A tyrosine on a loop near the target's C-terminus offers a binder both an aromatic face and a hydroxyl group. It belongs to a CENP-V/GFA domain-containing protein from Gammaproteobacteria, and the binder here is a nanobody.

Target: MSFHGSCLCGKITFAVTEFEPLVGHCHCTMCRKFHGAAFSTFADVKLANFKWLSGAALLKSYQASNNTIRQFCQHCGSSLTFCSSYNSQDNTIEIALAAFDDDINISPDAHIYTDTKVNWLKLNDGLPQYLQYRDSTQENK

Starting nanobody: QLQLVESGGGLVQAGGSMRLSCAASRNIKYYPVGWHRQAPGKQRELVAKIIDDDTDYADSVKGRFTISRDNTKNTVYLQMNSLKVEDTAVYYCAAFTGMHGRAYWGQGTQVTVSS

In silico complex, binder last:
């Protein structure tokens, strides 16, 4: 079973066959700015389970000072991937969950880095809200 | 599987100093690492963090604690000076392991500050 996704303009397409089990909503400042959103949601995927199907030449990369690489479509600007040094060591890539066109069989289980959450969004989905990484201090509700 | 092992805790008199170590089983050079502590009956709290060269501290320890990293040894340190009785806690290190926010935690090391 493959799950398919694309960028906004449709020129870049990809497929995932299996997700790693943990998905989080990341409220860190870099994720907010890269996506232009209150938070980003990525799923972790082993490279063996991920394929670019078309348009990979349109990918552009931004490398942060900590060697994290974020890829986006150079034509439409859609934010698609995240790959840190940890991902590189484990042969994984993180895929923006909102870029899937198919219904997927995994869902977020937490909010992370809520210490930099925007003030104009109220979270009411009942998920744990960690101030930093998973299992750090939880914010009082 | 990333493993973290804390060491260096023990008994110290108020006003004293102590250095904690967090040894990683593999390279964590570019990962966020944090020191947390949990006093009896309290929630675990972040004490210090290091991301690349950027450090940040809880207000209760600023000017007294210093986090640092030795990438040749895959080790992160917490230098604790001017210790107070309220610094008594189990100290844990944690490393951020991905965008999904999973952290690997050590087993902790006890720090006890006597008056």
């Amino acid at each position: 079973m493959s799950f398919h996704g694309s960028c906004l303009c449709g020129k870049i397409t990809f497929a995932v066959t299996e997700f790693e089990p943990l998905v989080g909503h990341c409220h860190c400042t870099m994720c907010r700015k890269f996506h232009g959103a209150a938070f980003s949601t990525f799923a972790d995927v082993k490279l063996a389970n991920f394929k670019w199907l078309s348009g990979a030449a349109l990918l552009k990369s931004y490398q942060a000072s900590n060697n994290t690489i974020r890829q986006f479509c150079q034509h439409c600007g859609s934010s698609l991937t995240f790959c840190s040094s940890y991902n590189s060591q484990d042969n994984t890539i993180e895929i923006a969950l909102a870029a899937f066109d198919d219904d997927i069989n995994i869902s977020p289980d937490a909010h992370i880095y809520t210490d930099t959450k925007v003030n104009w969004l109220k979270l009411n989905d009942g998920l744990p809200q960690y101030l930093q990484y998973r299992d750090s201090t939880q914010e009082n509700k | 599987q990333l493993q973290l092992v804390e060491s260096g805790g023990g008994l110290v008199q108020a006003g004293g100093s102590m250095r904690l170590s967090c040894a990683a089983s593999r390279n964590i050079k570019y990962y966020p690492v944090g020191w947390h502590r949990q006093a009896p009956g309290k929630q675990r709290e972040l004490v210090a963090k290091i991301i690349d060269d950027d450090t940040d501290y809880a207000d209760s320890v600023k000017g007294r604690f210093t986090i640092s990293r030795d990438n040749t040894k895959n080790t992160v340190y917490l230098q604790m000076n001017s210790l107070k009785v309220e610094d008594t806690a189990v100290y844990y290190c944690a490393a951020f392991t991905g965008m999904h926010g999973r952290a690997y935690w050590g087993q902790g090391t006890q720090v006890t500050v006597s008056s």

All structures are computed, and each effect on binding reflects how a model judges the interface, not a measurement. Numbering runs sequentially along each chain. Every swap is made in the current lead, the best nanobody so far.

## Trial 1: Position 97

The starting design has no reliable placement on the target, so its contacts are unknown. What does leucine in place of Thr97, in CDR3, do?

Result: The prediction is about level, and the start remains the current lead. The placement stays uncertain.

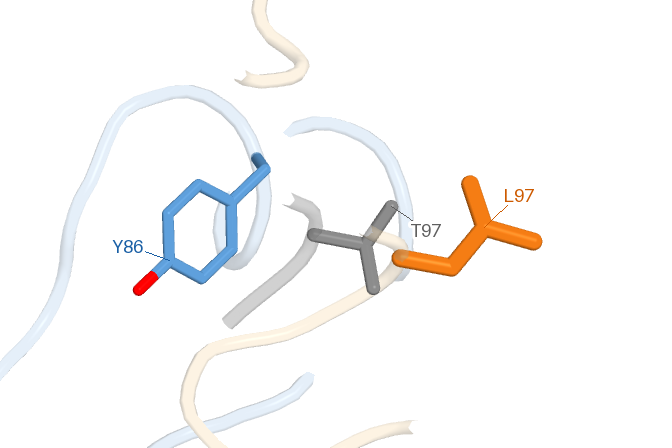
Leucine (new, orange) in place of Thr97 (old, gray), with target Tyr86 (blue). In every panel, a dashed line is a polar contact in that particular model; the text counts only contacts that most of the models share.

## Trial 2: Position 27

Asn27 in CDR1 likewise has no assignable partner. How does leucine in its place fare?

Result: It scores about the same and is dropped. Again, added hydrophobic surface settles no pose.

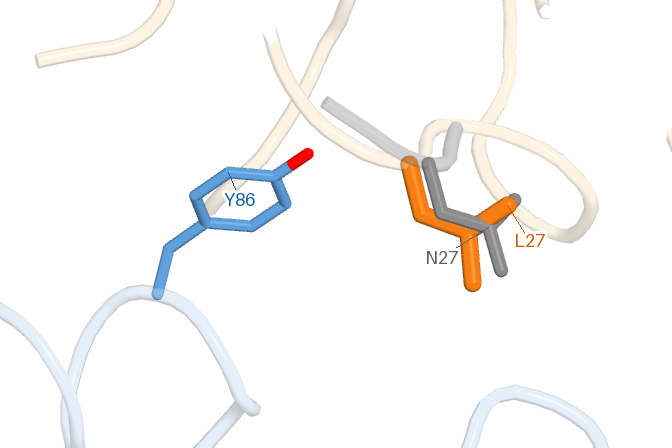
Leucine in place of Asn27, with target Tyr86 and the old binder laid onto the new pose.

## Trial 3: Position 100

What about asparagine in place of His100, a CDR3 residue whose contacts are also unresolved?

Result: The swap comes out far ahead in the prediction and gives a new lead. A defined pose appears, with Asn100 against target Leu22 and its backbone hydrogen-bonded to target Arg134. The compact amide may fit where a ring cannot.

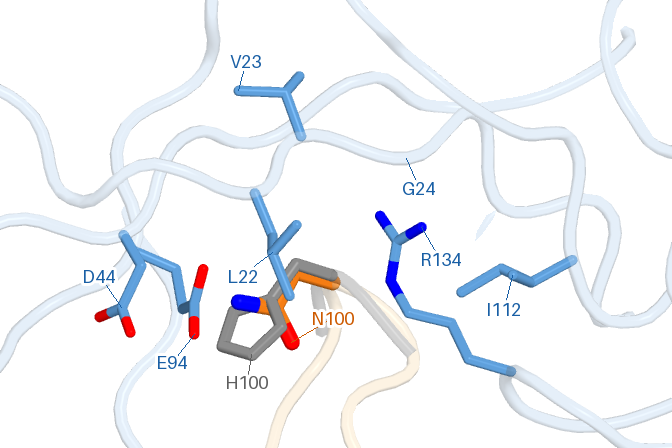
Asparagine in place of His100, with target Leu22, Asp44 and Arg134.

## Trial 4: Position 99

Met99 in CDR3 nestles against target Cys31, Phe42, Phe82 and Glu94. What happens with tryptophan in its place?

Result: It is computed to be strongly unfavorable, so methionine stays. The pose becomes uncertain, perhaps because a rigid indole cannot follow a flexible chain's path.

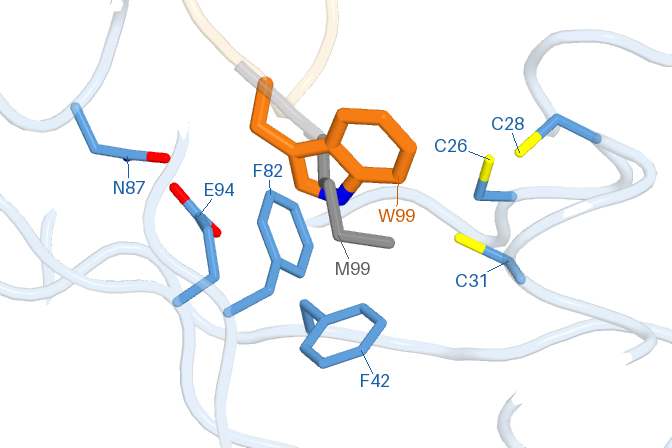
Tryptophan in place of Met99, with target Cys31, Phe42, Phe82 and Glu94.

## Trial 5: Position 94

Ala94, at the base of CDR3, rests against target Tyr133. How does lysine in its place fare?

Result: It scores far below the current lead and is dropped. No dependable pose remains, suggesting that a long, charged chain lacks room here.

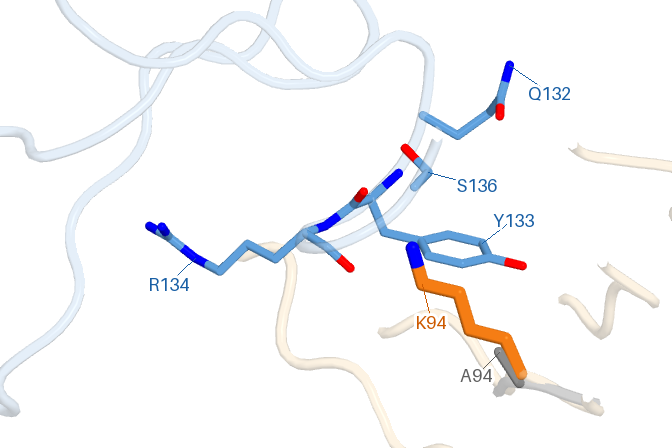
Lysine in place of Ala94, laid onto the earlier design's pose, with target Gln132, Tyr133 and Arg134.

## Trial 6: Position 103

Ala103 in CDR3 also meets target Tyr133. What does aspartate in its place do?

Result: The swap is predicted to be very damaging, and alanine stays. The placement is lost, possibly because burying a carboxylate against the ring is costly.

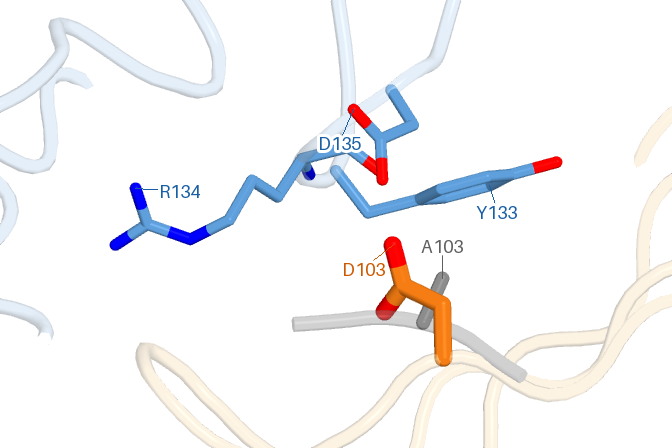
Aspartate in place of Ala103, with target Tyr133, Arg134 and Asp135.

## Trial 7: Position 34

Gly34 in CDR1 only grazes target Tyr133. What follows from isoleucine in its place?

Result: The variant comes out far behind in the prediction and is discarded. Its pose is unresolved; the branched side chain probably crowds the tyrosine.

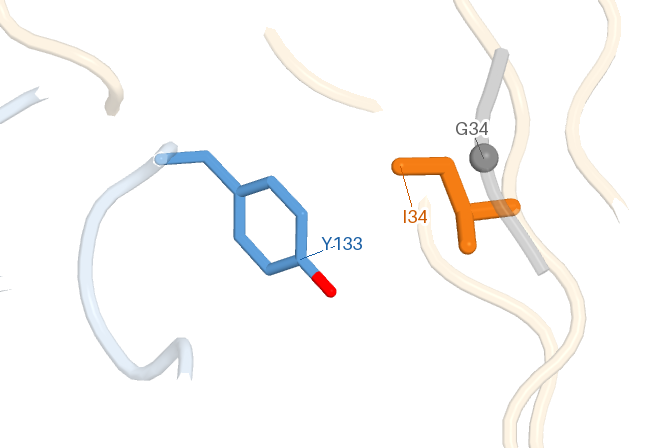
Isoleucine in place of Gly34, with target Tyr133.

## Trial 8: Position 31

Tyr31 in CDR1 lies against target Tyr86. How does alanine in its place compare?

Result: It is computed to be favorable and is carried forward. Ala31 still meets target Tyr86, which gains hydrogen bonds from the backbones of binder Asn27 and Ile28, while binder Met99 reaches target Cys26. The smaller side chain seems to let CDR1 settle closer.

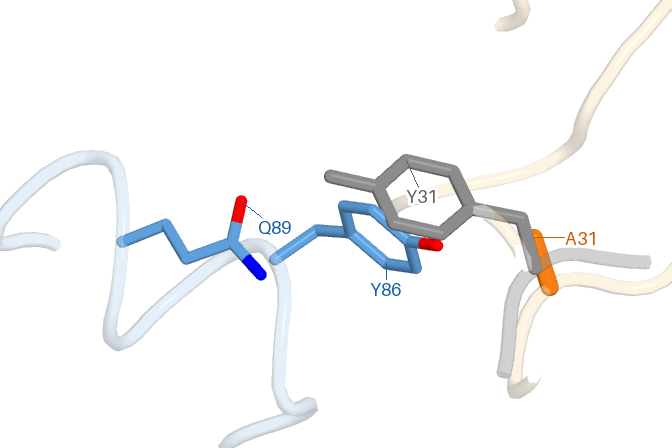
Alanine in place of Tyr31, with target Tyr86 and Gln89.

## Trial 9: Position 96

Phe96 in CDR3 contacts target Tyr113 and Tyr133. What does glutamine in its place do?

Result: It scores far above the current lead and takes over. Gln96 touches both rings and hydrogen-bonds to Tyr113. Binder Gly34 gains a backbone hydrogen bond to target Tyr133, and binder Lys49 a salt bridge to target Asp115, although some bonds, including binder Ile28's, disappear. The amide likely adds polar pairing while preserving packing.

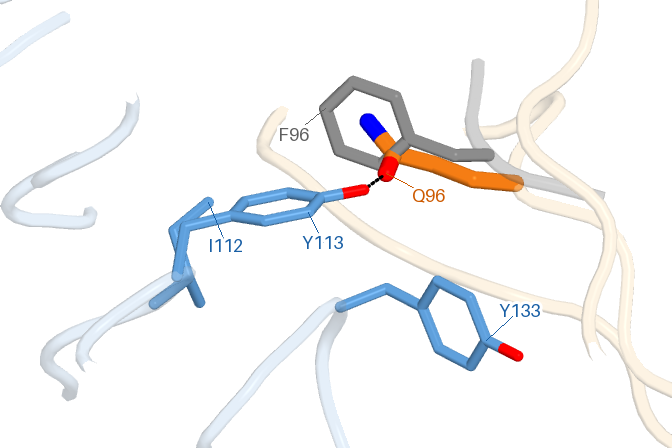
Glutamine in place of Phe96, with target Ile112, Tyr113 and Tyr133.

## Trial 10: Position 31

Ala31 now touches target Tyr86 and makes a backbone hydrogen bond to it. With Gln96 present, what does tyrosine in place of Ala31 do?

Result: It comes out behind in the prediction, so alanine stays. Tyr31 hydrogen-bonds to target Asp90, but the pose shifts: binder Arg26 loses target Gln89 and Asp90, and binder Asn27 its bond to target Tyr86. The ring apparently displaces its neighbors.

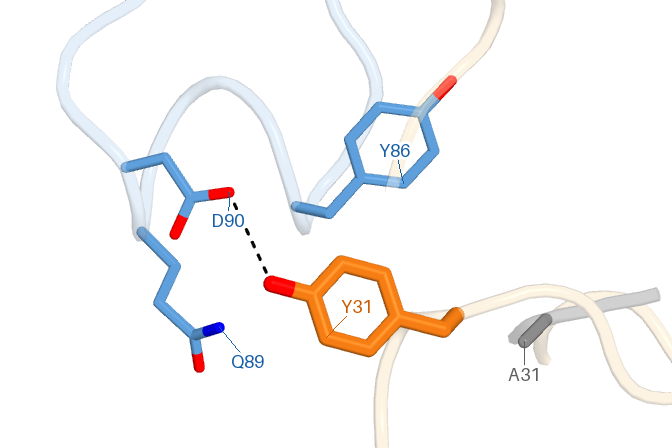
Tyrosine in place of Ala31, with target Tyr86, Gln89 and Asp90.

## Trial 11: Position 32

Pro32 in CDR1 brushes target Tyr113 and Tyr133. How does glutamine in its place fare?

Result: The swap is computed to be unfavorable and is dropped. Gln32 leans on target Tyr113, but binder Gln96 loses its packing there. The glutamines may compete, or proline may help shape the loop.

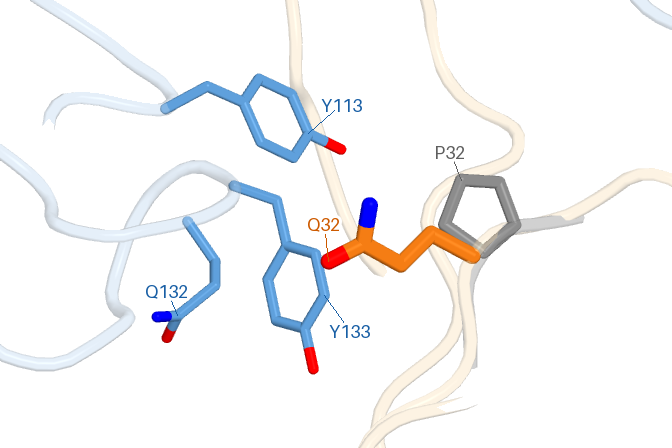
Glutamine in place of Pro32, with target Tyr113, Gln132 and Tyr133.

## Trial 12: Position 30

Tyr30 in CDR1 lies against target Asn66 and Asn67, hydrogen-bonding to Asn67 and, through its backbone, to target Tyr86. What about tryptophan in its place?

Result: It is predicted to be tolerated without gain, so tyrosine stays. Trp30 keeps the packing and backbone bond, loses the Asn67 bond and adds packing with Tyr86, plausibly an even trade.

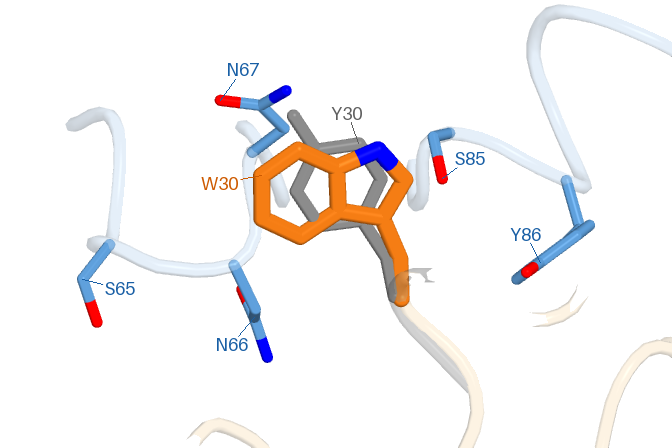
Tryptophan in place of Tyr30, with target Asn66, Asn67 and Tyr86.

## Trial 13: Position 100

The side chain of Asn100 now hydrogen-bonds to the target backbone at Leu22, Gly24 and Phe42, and to target Asp44 and Arg134. What does threonine in its place do?

Result: It scores below the current lead and is set aside. Thr100 touches target Leu22 and Ala43 and keeps backbone bonds to target Glu94 and Arg134, but the side-chain network vanishes. A short hydroxyl arm probably cannot replace the amide.

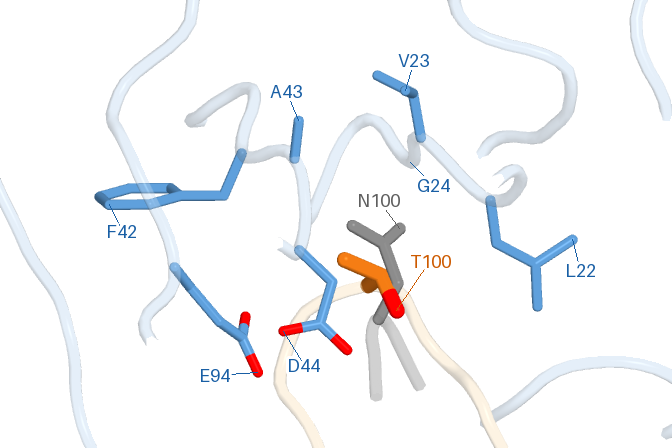
Threonine in place of Asn100, with target Leu22, Gly24, Phe42 and Asp44.

## Trial 14: Position 102

Arg102 in CDR3 makes only glancing contact with target Leu22 and Arg134. How does lysine in its place compare?

Result: The two come out about even in the prediction, and arginine stays. Lys102 merely skims Arg134, suggesting a peripheral role.

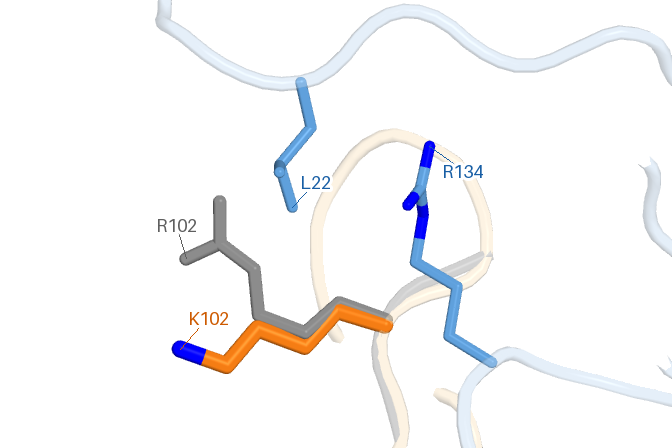
Lysine in place of Arg102, with target Leu22 and Arg134.

## Trial 15: Position 28

Ile28 in CDR1 scarcely reaches target Tyr86. What happens with phenylalanine in its place?

Result: It is computed to be strongly unfavorable and is discarded. Phe28 gains a backbone hydrogen bond to Tyr86, but binder Asn27 loses its own, and binder Arg26 its bond to target Gln89. The ring may distort CDR1, though these contacts hardly explain so large a drop.

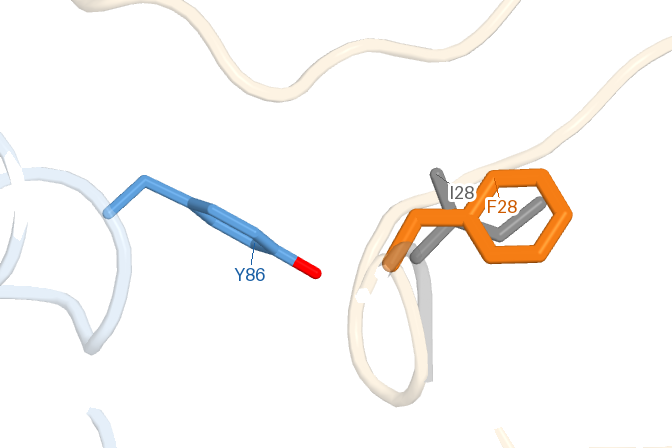
Phenylalanine in place of Ile28, with target Tyr86.

## Trial 16: Position 34

The backbone of Gly34 now hydrogen-bonds to target Tyr133. How does isoleucine in place of Gly34 fare in this setting?

Result: Again it scores far below the current lead, and glycine stays. Ile34 presses on target Gln132 and Tyr133, but the hydrogen bond goes, as do binder His36's packing on Tyr133 and binder Arg44's bonds to that loop. The added bulk likely unseats the tyrosine.

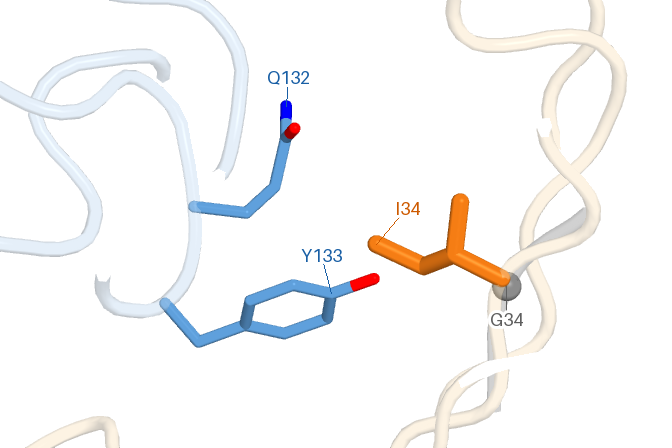
Isoleucine in place of Gly34, with target Gln132 and Tyr133.

## Trial 17: Position 30

Tyr30 still engages target Asn66, Asn67 and Tyr86. What does arginine in its place do?

Result: The swap is predicted to be very damaging and is dropped. Arg30 just brushes Asn67, and binder positions 27, 30 and 31 lose their backbone bonds to Tyr86. Since tryptophan is tolerated, an aromatic ring probably anchors this loop.

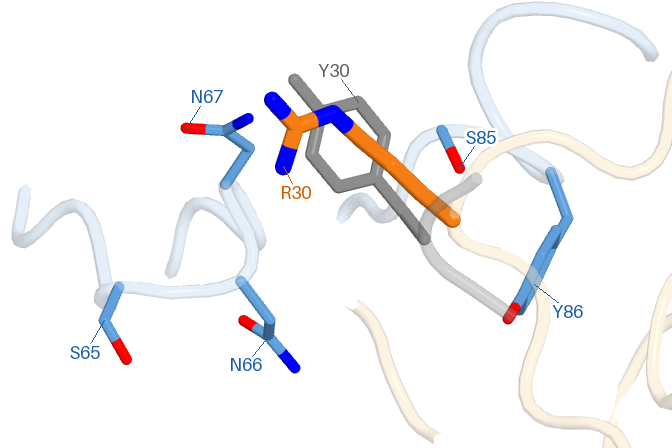
Arginine in place of Tyr30, with target Asn66, Asn67 and Tyr86.

## What the target wants

The best design, from trial 9, has alanine in place of Tyr31, glutamine in place of Phe96 and asparagine in place of His100. It scores far above the start, with a confidently modelled interface.

Final nanobody: QLQLVESGGGLVQAGGSMRLSCAASRNIKYAPVGWHRQAPGKQRELVAKIIDDDTDYADSVKGRFTISRDNTKNTVYLQMNSLKVEDTAVYYCAAQTGMNGRAYWGQGTQVTVSS

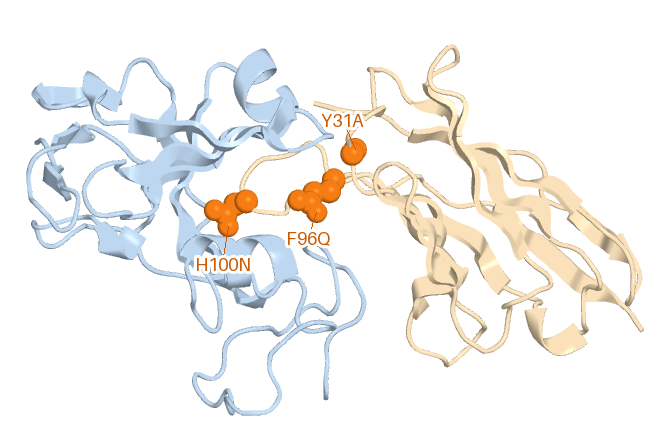
The final complex, with the target pale blue, the binder pale orange and the changed side chains as orange spheres.

The predictions favor room for target Tyr133, with small binder residues at Gly34, Ala94 and Ala103 and packing from framework His36 and Trp105. They favor amides in CDR3: Gln96 beside target Tyr113, and Asn100 against the target backbone. Near target Tyr86, they favor an aromatic residue at binder position 30 and a small one at 31. Binder Arg26 and Lys49 add modelled salt bridges to target Asp90 and Asp115.

In the binder, the predictions argue for keeping Pro32 and against extra bulk at positions 28, 31, 34 and 99. The charged side chains tried at 30, 94 and 103 are also predicted to be damaging.